# Minibinder mutants against a Mov34/MPN/PAD-1 family protein

The target was a Mov34/MPN/PAD-1 family protein from Gammaproteobacteria.

Target sequence: MNKYSYVFSFGDTKVFIHYKVMKIWQCYKQLSSKQNEAFGVLIGCNNEKKNNIFIRMVTEPYSLDKATRTSFSLKDPKHQEIVSKAFQRSHSLLGYLGTWHTHPEHNPIPSSIDIDDWDRCILRNTDRNLFFFIIGKDEPYLFYKKHNQYIKIKGDRYE

Starting binder sequence: MSPEEEKLADRIISLVKKLSKVLGDEDLAIGLDLIEEIYENEGNLEVFESALAKAEAIEEKYKGQ

Backbone model:
């Protein structure tokens, strides 16, 4: 647990973020609306006994991806390659858990484009719960779909 | 990866996978770190042997579960 530096809590569930993931998010913060969004997929596992989630790795923007100041498209095959490698090497312990992307505001709210994209991700992955992060100017926020609505969860440093 | 490293890796990862259904949060996090550590240290058999010993220590802790 000493390698996990941030946590999101809701109900009986905790979502732990690895310090390496937090470092990547810090590097990609969208400090102004003039910068393109940064984005990627989440890789991690579920501790079935405790109902807790570990975000161990993320992918990053790659050369075949497309991005604007307000949107992104995961076109580069490297995203799937990294997910598949993690899945294989871990004997299926690590897998796809959702997406992350950046917003320039301090307290981001998902756009209709974000919501439509997240809903499509869920429809393609009915075998697991998915988690979606918007990395705001100061800190990341977790969005999780519960009862047909996305709830917004603020995290804290995990000590 | 050498044939020796491959054997050790398979043992380590299979053991962590088997235990994943009963591990507490801290031990699961350690197990995931062991898997990453061996892939980051290919060519250093001592790292694989150490990782196996750590995985076996975790298994011993959970015997009877």

All structures and binding effects described here were inferred by computation, not observed in experiments.

1. After D33T, the binder was predicted to lose affinity relative to the starting design. Asp33, in the binder's second helix, had formed a salt bridge with target Arg56 and packed against target Lys3. The uncharged threonine kept only the Lys3 contact, so the missing charge pair was the likely cost. The starting sequence remained the working design.

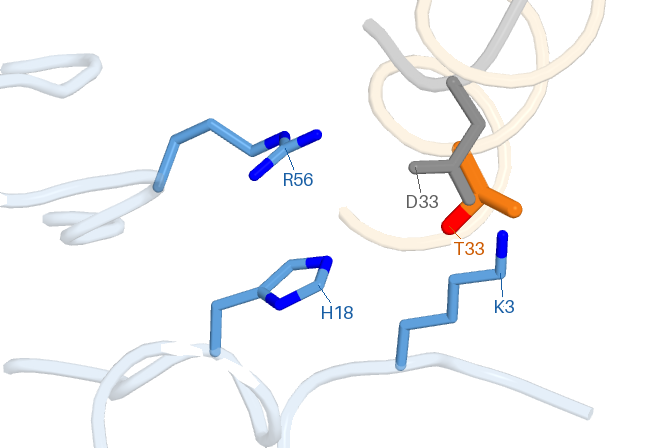
D33T near target Lys3, His18 and Arg56, with the old side chain in gray, the new one in orange and target residues in blue. The close-ups each come from a single predicted structure, whose polar contacts are dashed; the description keeps to bonds found in a majority of the models.

2. For K17S+E26L+Y39E, the takeaway was that predicted binding deteriorated. In the first helix, Ser17 kept the lysine's hydrogen bond to the backbone of target His91, but lost its bond to Ser92 and its packing against His91 and Leu93. In the second helix, Leu26 lay against target Met1 as the glutamate had, while Glu39 only grazed target Arg89, where the tyrosine had rested. The blame could not be divided among the three mutations, and none was kept.

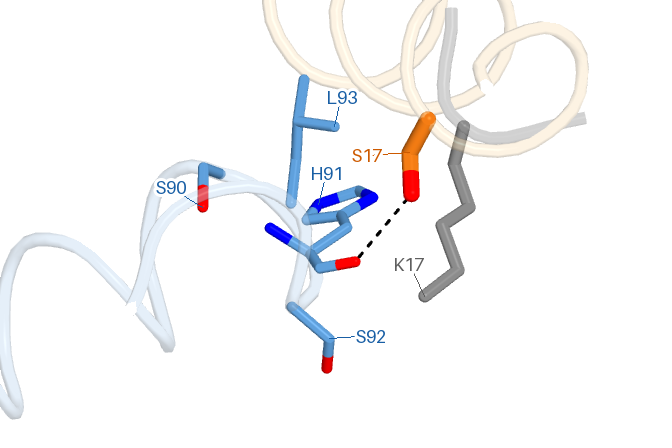
K17S with target Ser90, His91, Ser92 and Leu93.

3. V22I came out a winner for predicted binding and entered the working design. Val22, at the end of the binder's first helix, had made a backbone hydrogen bond to target Lys49, whereas the larger isoleucine had no lasting contact with the target. The contacts did not explain the gain.

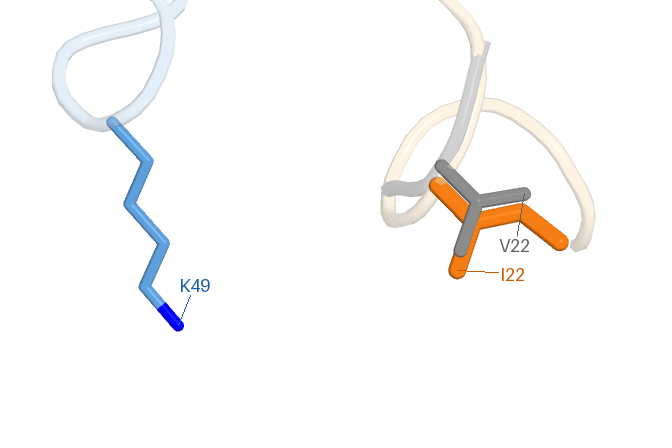
V22I beside target Lys49.

4. With A29T, the modelled interaction with the target benefited, and the mutation was carried forward. Ala29, in the second helix, had scarcely reached target Met1 and Tyr4. Threonine packed against Tyr4 and hydrogen-bonded to it, suggesting that a slightly larger side chain filled unused space. This apparently outweighed the loss of packing between binder Asp25 and target Asn52, and between binder Asp33 and target Lys3.

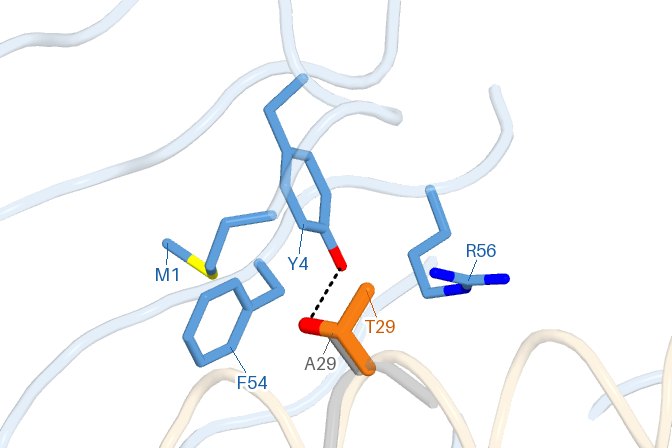
A29T among target Met1, Tyr4, Phe54 and Arg56.

5. The computed verdict on T29V was that binding held steady. Valine has much the shape of threonine without the hydroxyl, and it traded the hydrogen bond to target Tyr4 for packing on both Tyr4 and Phe54. Binder Glu40 also lost its salt bridge with target Lys20. Filling the space at position 29 seemed to matter more than the hydrogen bond. Thr29 stayed.

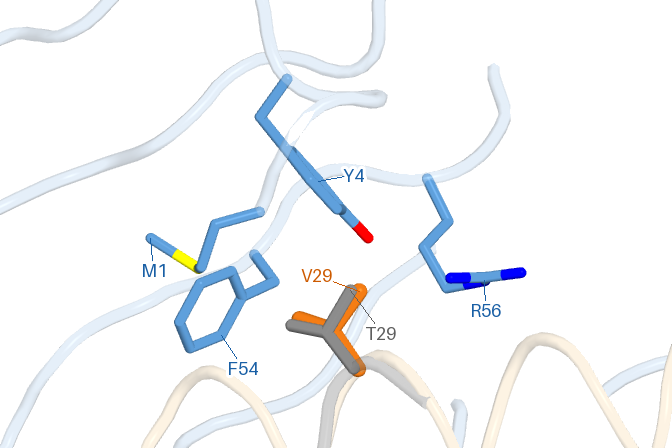
T29V with target Met1, Tyr4, Phe54 and Arg56.

6. In predicted binding, Y39E made the binder far inferior to the working design and was dropped. Glutamate still lay against target Arg89, as the tyrosine had, but formed no salt bridge despite the opposite charge. Elsewhere, binder Ile13 came away from target Ser90, and binder Thr29 lost its hydrogen bond to target Tyr4 while gaining contact with Phe54. A charge held at the interface without a good partner may have been costly, though the contacts hardly accounted for so large a drop.

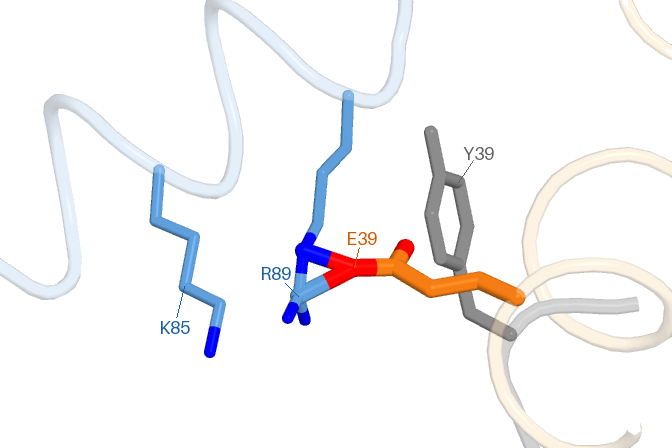
Y39E near target Lys85 and Arg89.

7. After E40D, the binder showed parity in predicted affinity with the working design. Glu40, late in the second helix, had formed a salt bridge with target Lys20. Aspartate, one carbon shorter, made no persistent contact with the target, so that bridge appeared to be dispensable. Glu40 was retained.

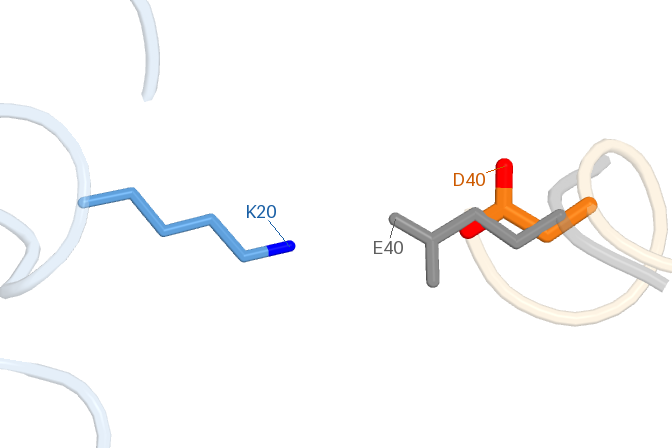
E40D and target Lys20.

8. The takeaway for Y39L was a decline in modelled binding, and the tyrosine stayed. Leucine still packed on target Arg89, but a branched aliphatic group may suit an arginine less well than a flat ring does. At the far end of the helix, binder Leu23, Asp25 and Leu28 all lost their contacts with target Asn47, and the Leu23 backbone bonded to target Lys50 instead. That shift could also have contributed.

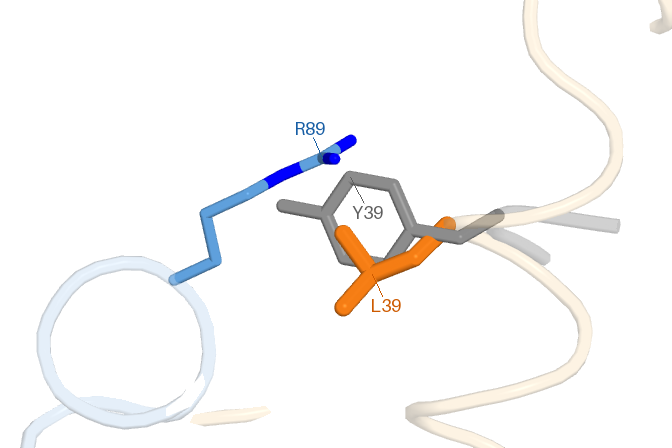
Y39L next to target Arg89.

9. L23A+L28F+Y39Q was a winner in the predictions and became the working design. Ala23, in the loop between the binder's helices, kept the backbone hydrogen bond to target Asn47, and Gln39 took over the packing on target Arg89. In the second helix, Leu28 had touched target Asn47 and Phe54, and the broader phenylalanine covered Cys45 and Asn46 as well. Binder Asp10 gained a hydrogen bond to target His91, and binder Ser20 a backbone bond to target Glu48, while the bonds from binder Lys17 to Ser92 and binder Thr29 to Tyr4 disappeared. Fuller coverage of the target's strands by Phe28 was a plausible cause, but that mutation was not tested alone.

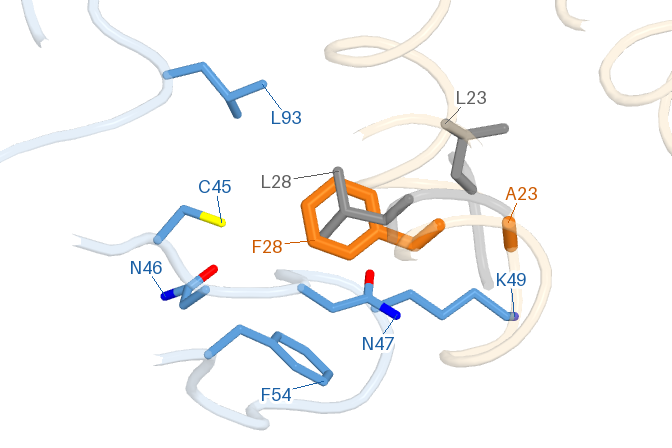
L28F and L23A with target Cys45, Asn46, Asn47, Lys49, Phe54 and Leu93.

10. With S20Y+D33F+Q39K, the predicted interaction suffered severely, and no reliable bound arrangement emerged. In the working design, binder Ser20 in the first helix had made backbone hydrogen bonds with target Glu48 and Lys49, Asp33 had paired with target Arg56, and Gln39 had rested on target Arg89. The mutant added bulk at two sites, removed an acid and put a positive charge where an arginine had been the partner. Any of these could have hurt, and none was kept.

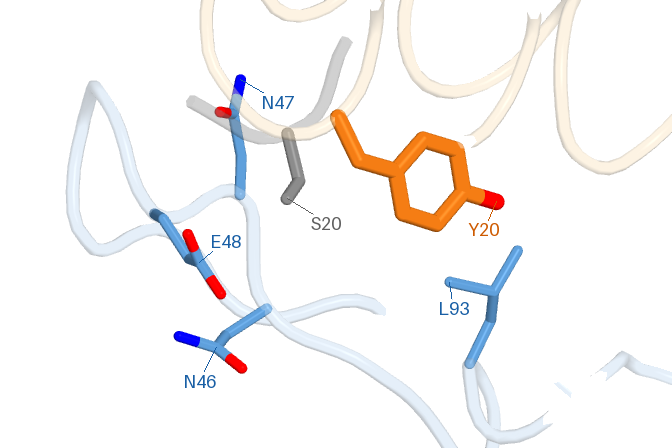
S20Y from the triple mutant, with target Asn46, Asn47, Glu48 and Leu93.

11. For S20Y alone, the computed verdict was much worse binding. The tyrosine hydrogen-bonded to target Asn46 and packed on Asn46, Glu48 and Leu93, keeping the backbone bond to Glu48 but not the one to Lys49. Further along the first helix, binder Asp10 lost target His91 and binder Ile13 lost target Ser90. The large ring probably levered that helix out of position, so its new local contacts came at a high price. Ser20 stayed.

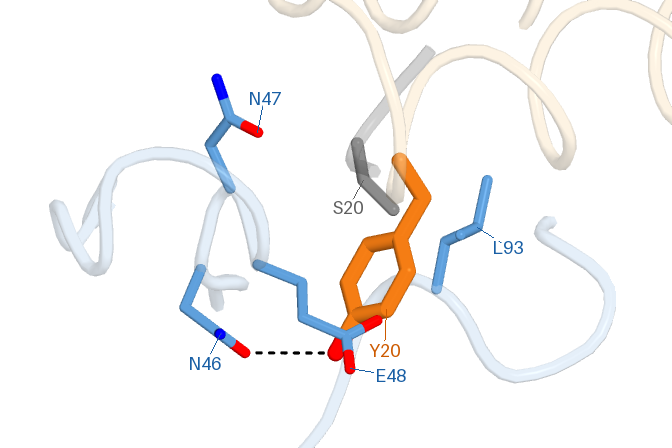
S20Y as a single mutation, with target Asn46, Asn47, Glu48 and Leu93.

12. In terms of predicted binding, I22V left the binder on a par with the working design. Valine restored the backbone hydrogen bond to target Lys49, which the isoleucine only brushed. The earlier advantage of isoleucine thus did not show in this background, and the bond itself seemed to count for little. Ile22 was retained.

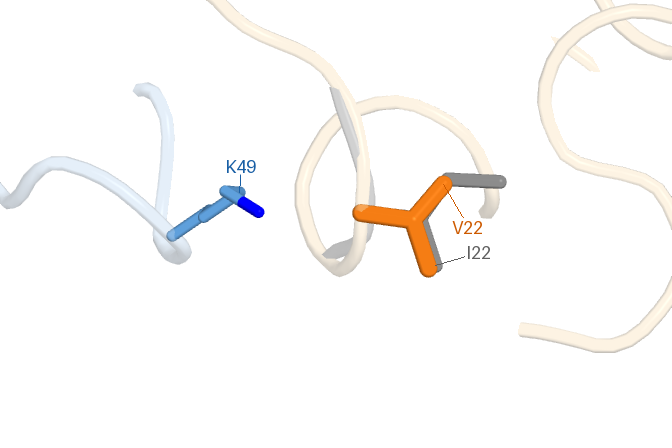
I22V beside target Lys49.

13. After D10L+L32M+E36R, predicted affinity matched that of the working design. Leu10, in the first helix, packed on target His91 without the aspartate's hydrogen bond. Met32, in the second, kept the leucine's contacts with target Cys45, Arg56 and Leu93, and added packing on Leu94 and a backbone hydrogen bond to Arg56. Glu36 had formed salt bridges with target Lys20 and Arg56, whereas arginine put a like charge near both, though it bonded to the Arg56 backbone. Gains and losses may have cancelled, and the set was not adopted.

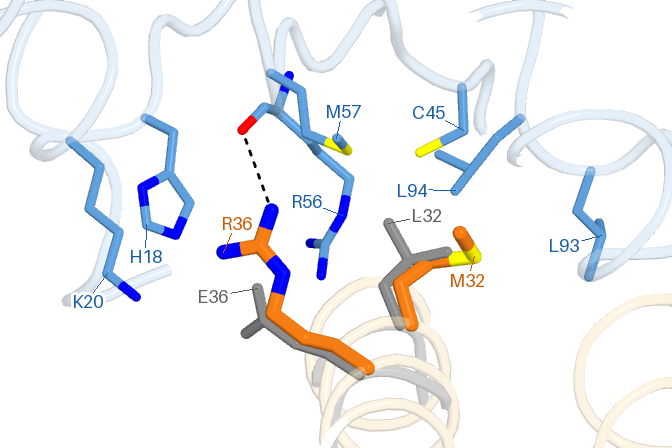
L32M and E36R with target His18, Lys20, Cys45, Arg56, Met57, Leu93 and Leu94.

14. The takeaway for Q39F was that modelled binding held steady. Phenylalanine lay against target Arg89 as glutamine had, so a polar group did not appear necessary there. New packing of binder Phe28 on target Leu93 and a salt bridge from binder Glu40 to target Lys20 brought no net gain. Gln39 stayed.

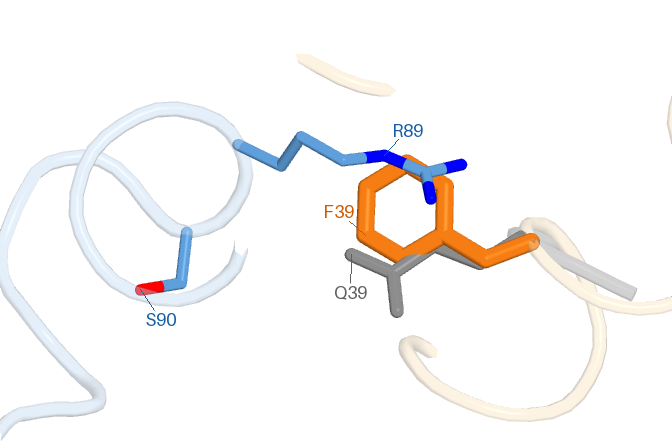
Q39F with target Arg89 and Ser90.

15. D33W was a heavy loser for predicted binding and was discarded. Tryptophan packed on target Asn2 and Lys3 but gave up the aspartate's salt bridge with Arg56. Nearby, binder Leu32 moved off target Arg56 and Leu93 and onto Phe54. As with threonine, losing the acid probably hurt, and the bulky ring may have added to the damage by disturbing the neighboring packing.

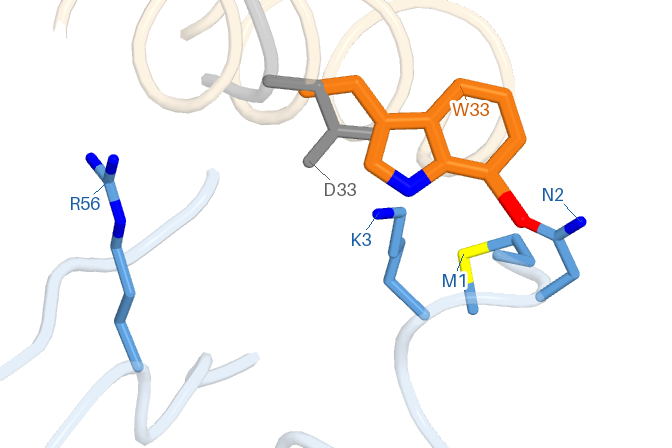
D33W with target Met1, Asn2, Lys3 and Arg56.

16. With E42Y, the computed interaction was essentially unaffected. Glu42, in the loop after the binder's second helix, had formed a salt bridge with target Arg89. Tyrosine made only glancing contact with that arginine, and binder Gln39 lost its packing there too. This peripheral charge pair apparently contributed little. The working design kept Glu42.

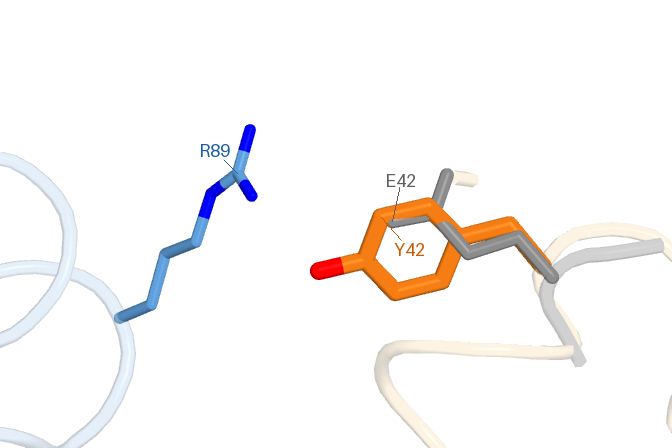
E42Y and target Arg89.

17. The verdict on Q39Y was steady predicted binding, and Gln39 remained. The restored tyrosine packed on target Arg89, like the glutamine, and added a hydrogen bond to its backbone. Since this reversal cost nothing, the gain from L23A+L28F+Y39Q more likely came from position 23, position 28 or both.

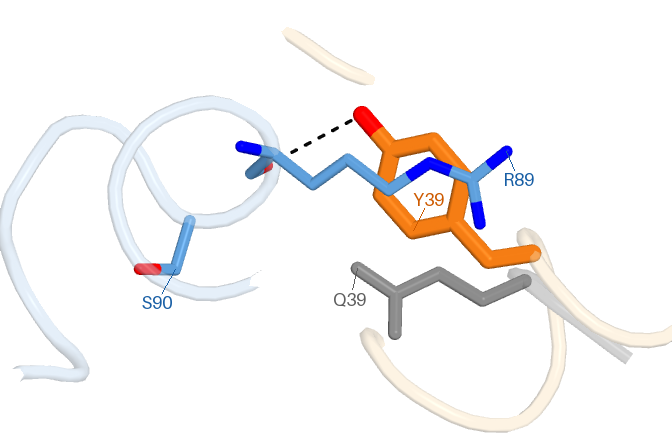
Q39Y with target Arg89 and Ser90.

18. In predicted binding, K21Y+I22T+E36R made the binder inferior to the working design and was not adopted. At the end of the first helix, Tyr21 packed on target Glu48 as the lysine had, but without a complementary charge, and Thr22 made a backbone hydrogen bond to target Lys49. Arg36 again bonded to the backbone of target Arg56 and replaced the salt bridges to Lys20 and Arg56 with like-charge neighbors. Repulsion was a plausible cause, but E36R had been tolerated alongside D10L+L32M, so it could not be singled out.

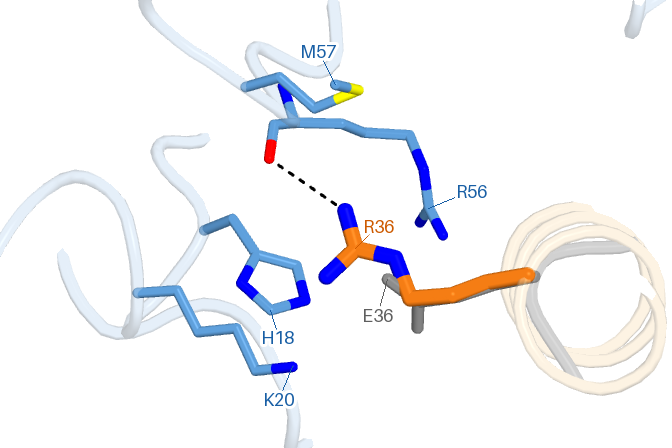
E36R with target His18, Lys20, Arg56 and Met57.

The best design overall was the working design from mutant 9, which carried V22I+L23A+L28F+A29T+Y39Q. It was predicted to bind far better than the starting design, and its interface was modelled with confidence.

Final binder sequence: MSPEEEKLADRIISLVKKLSKIAGDEDFTIGLDLIEEIQENEGNLEVFESALAKAEAIEEKYKGQ

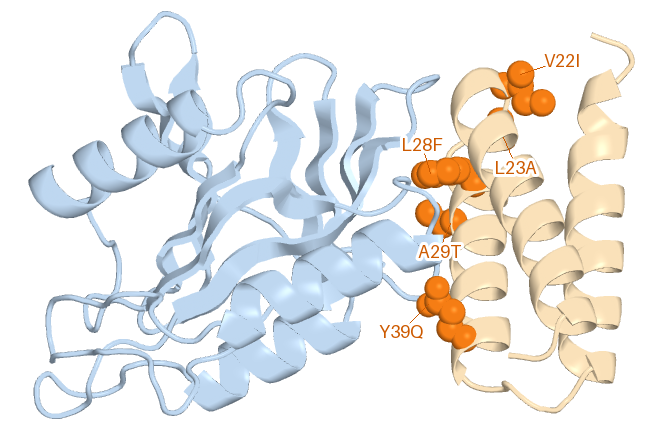
The whole final complex, with the target in pale blue, the binder in pale orange and the side chains that differ from the start as orange spheres.

The predictions favored a binder whose second helix covered the target's strands around Cys45, Asn47, Phe54 and Arg56. Binder Phe28 and Leu32 supplied the hydrophobic packing, Asp25 hydrogen-bonded to target Asn47 and Asn52, and position 29 suited a small branched residue, threonine or valine, against target Tyr4. The clearest charge preference was for Asp33 opposite target Arg56. Binder Glu36, between target Lys20 and Arg56, was a reasonable acid to keep on weaker evidence, while the salt bridges from positions 40 and 42 appeared optional. Against target Arg89, position 39 did about equally well with glutamine, tyrosine or phenylalanine.

On the first helix, binder Asp10, Ile13 and Lys17 held the target's Ser90 to Leu93 stretch, though none was varied alone. Position 20 favored the small serine, which lay backbone to backbone with target Glu48 and Lys49. The predictions argued against tyrosine at position 20, threonine or tryptophan at 33, and leucine or especially glutamate at 39.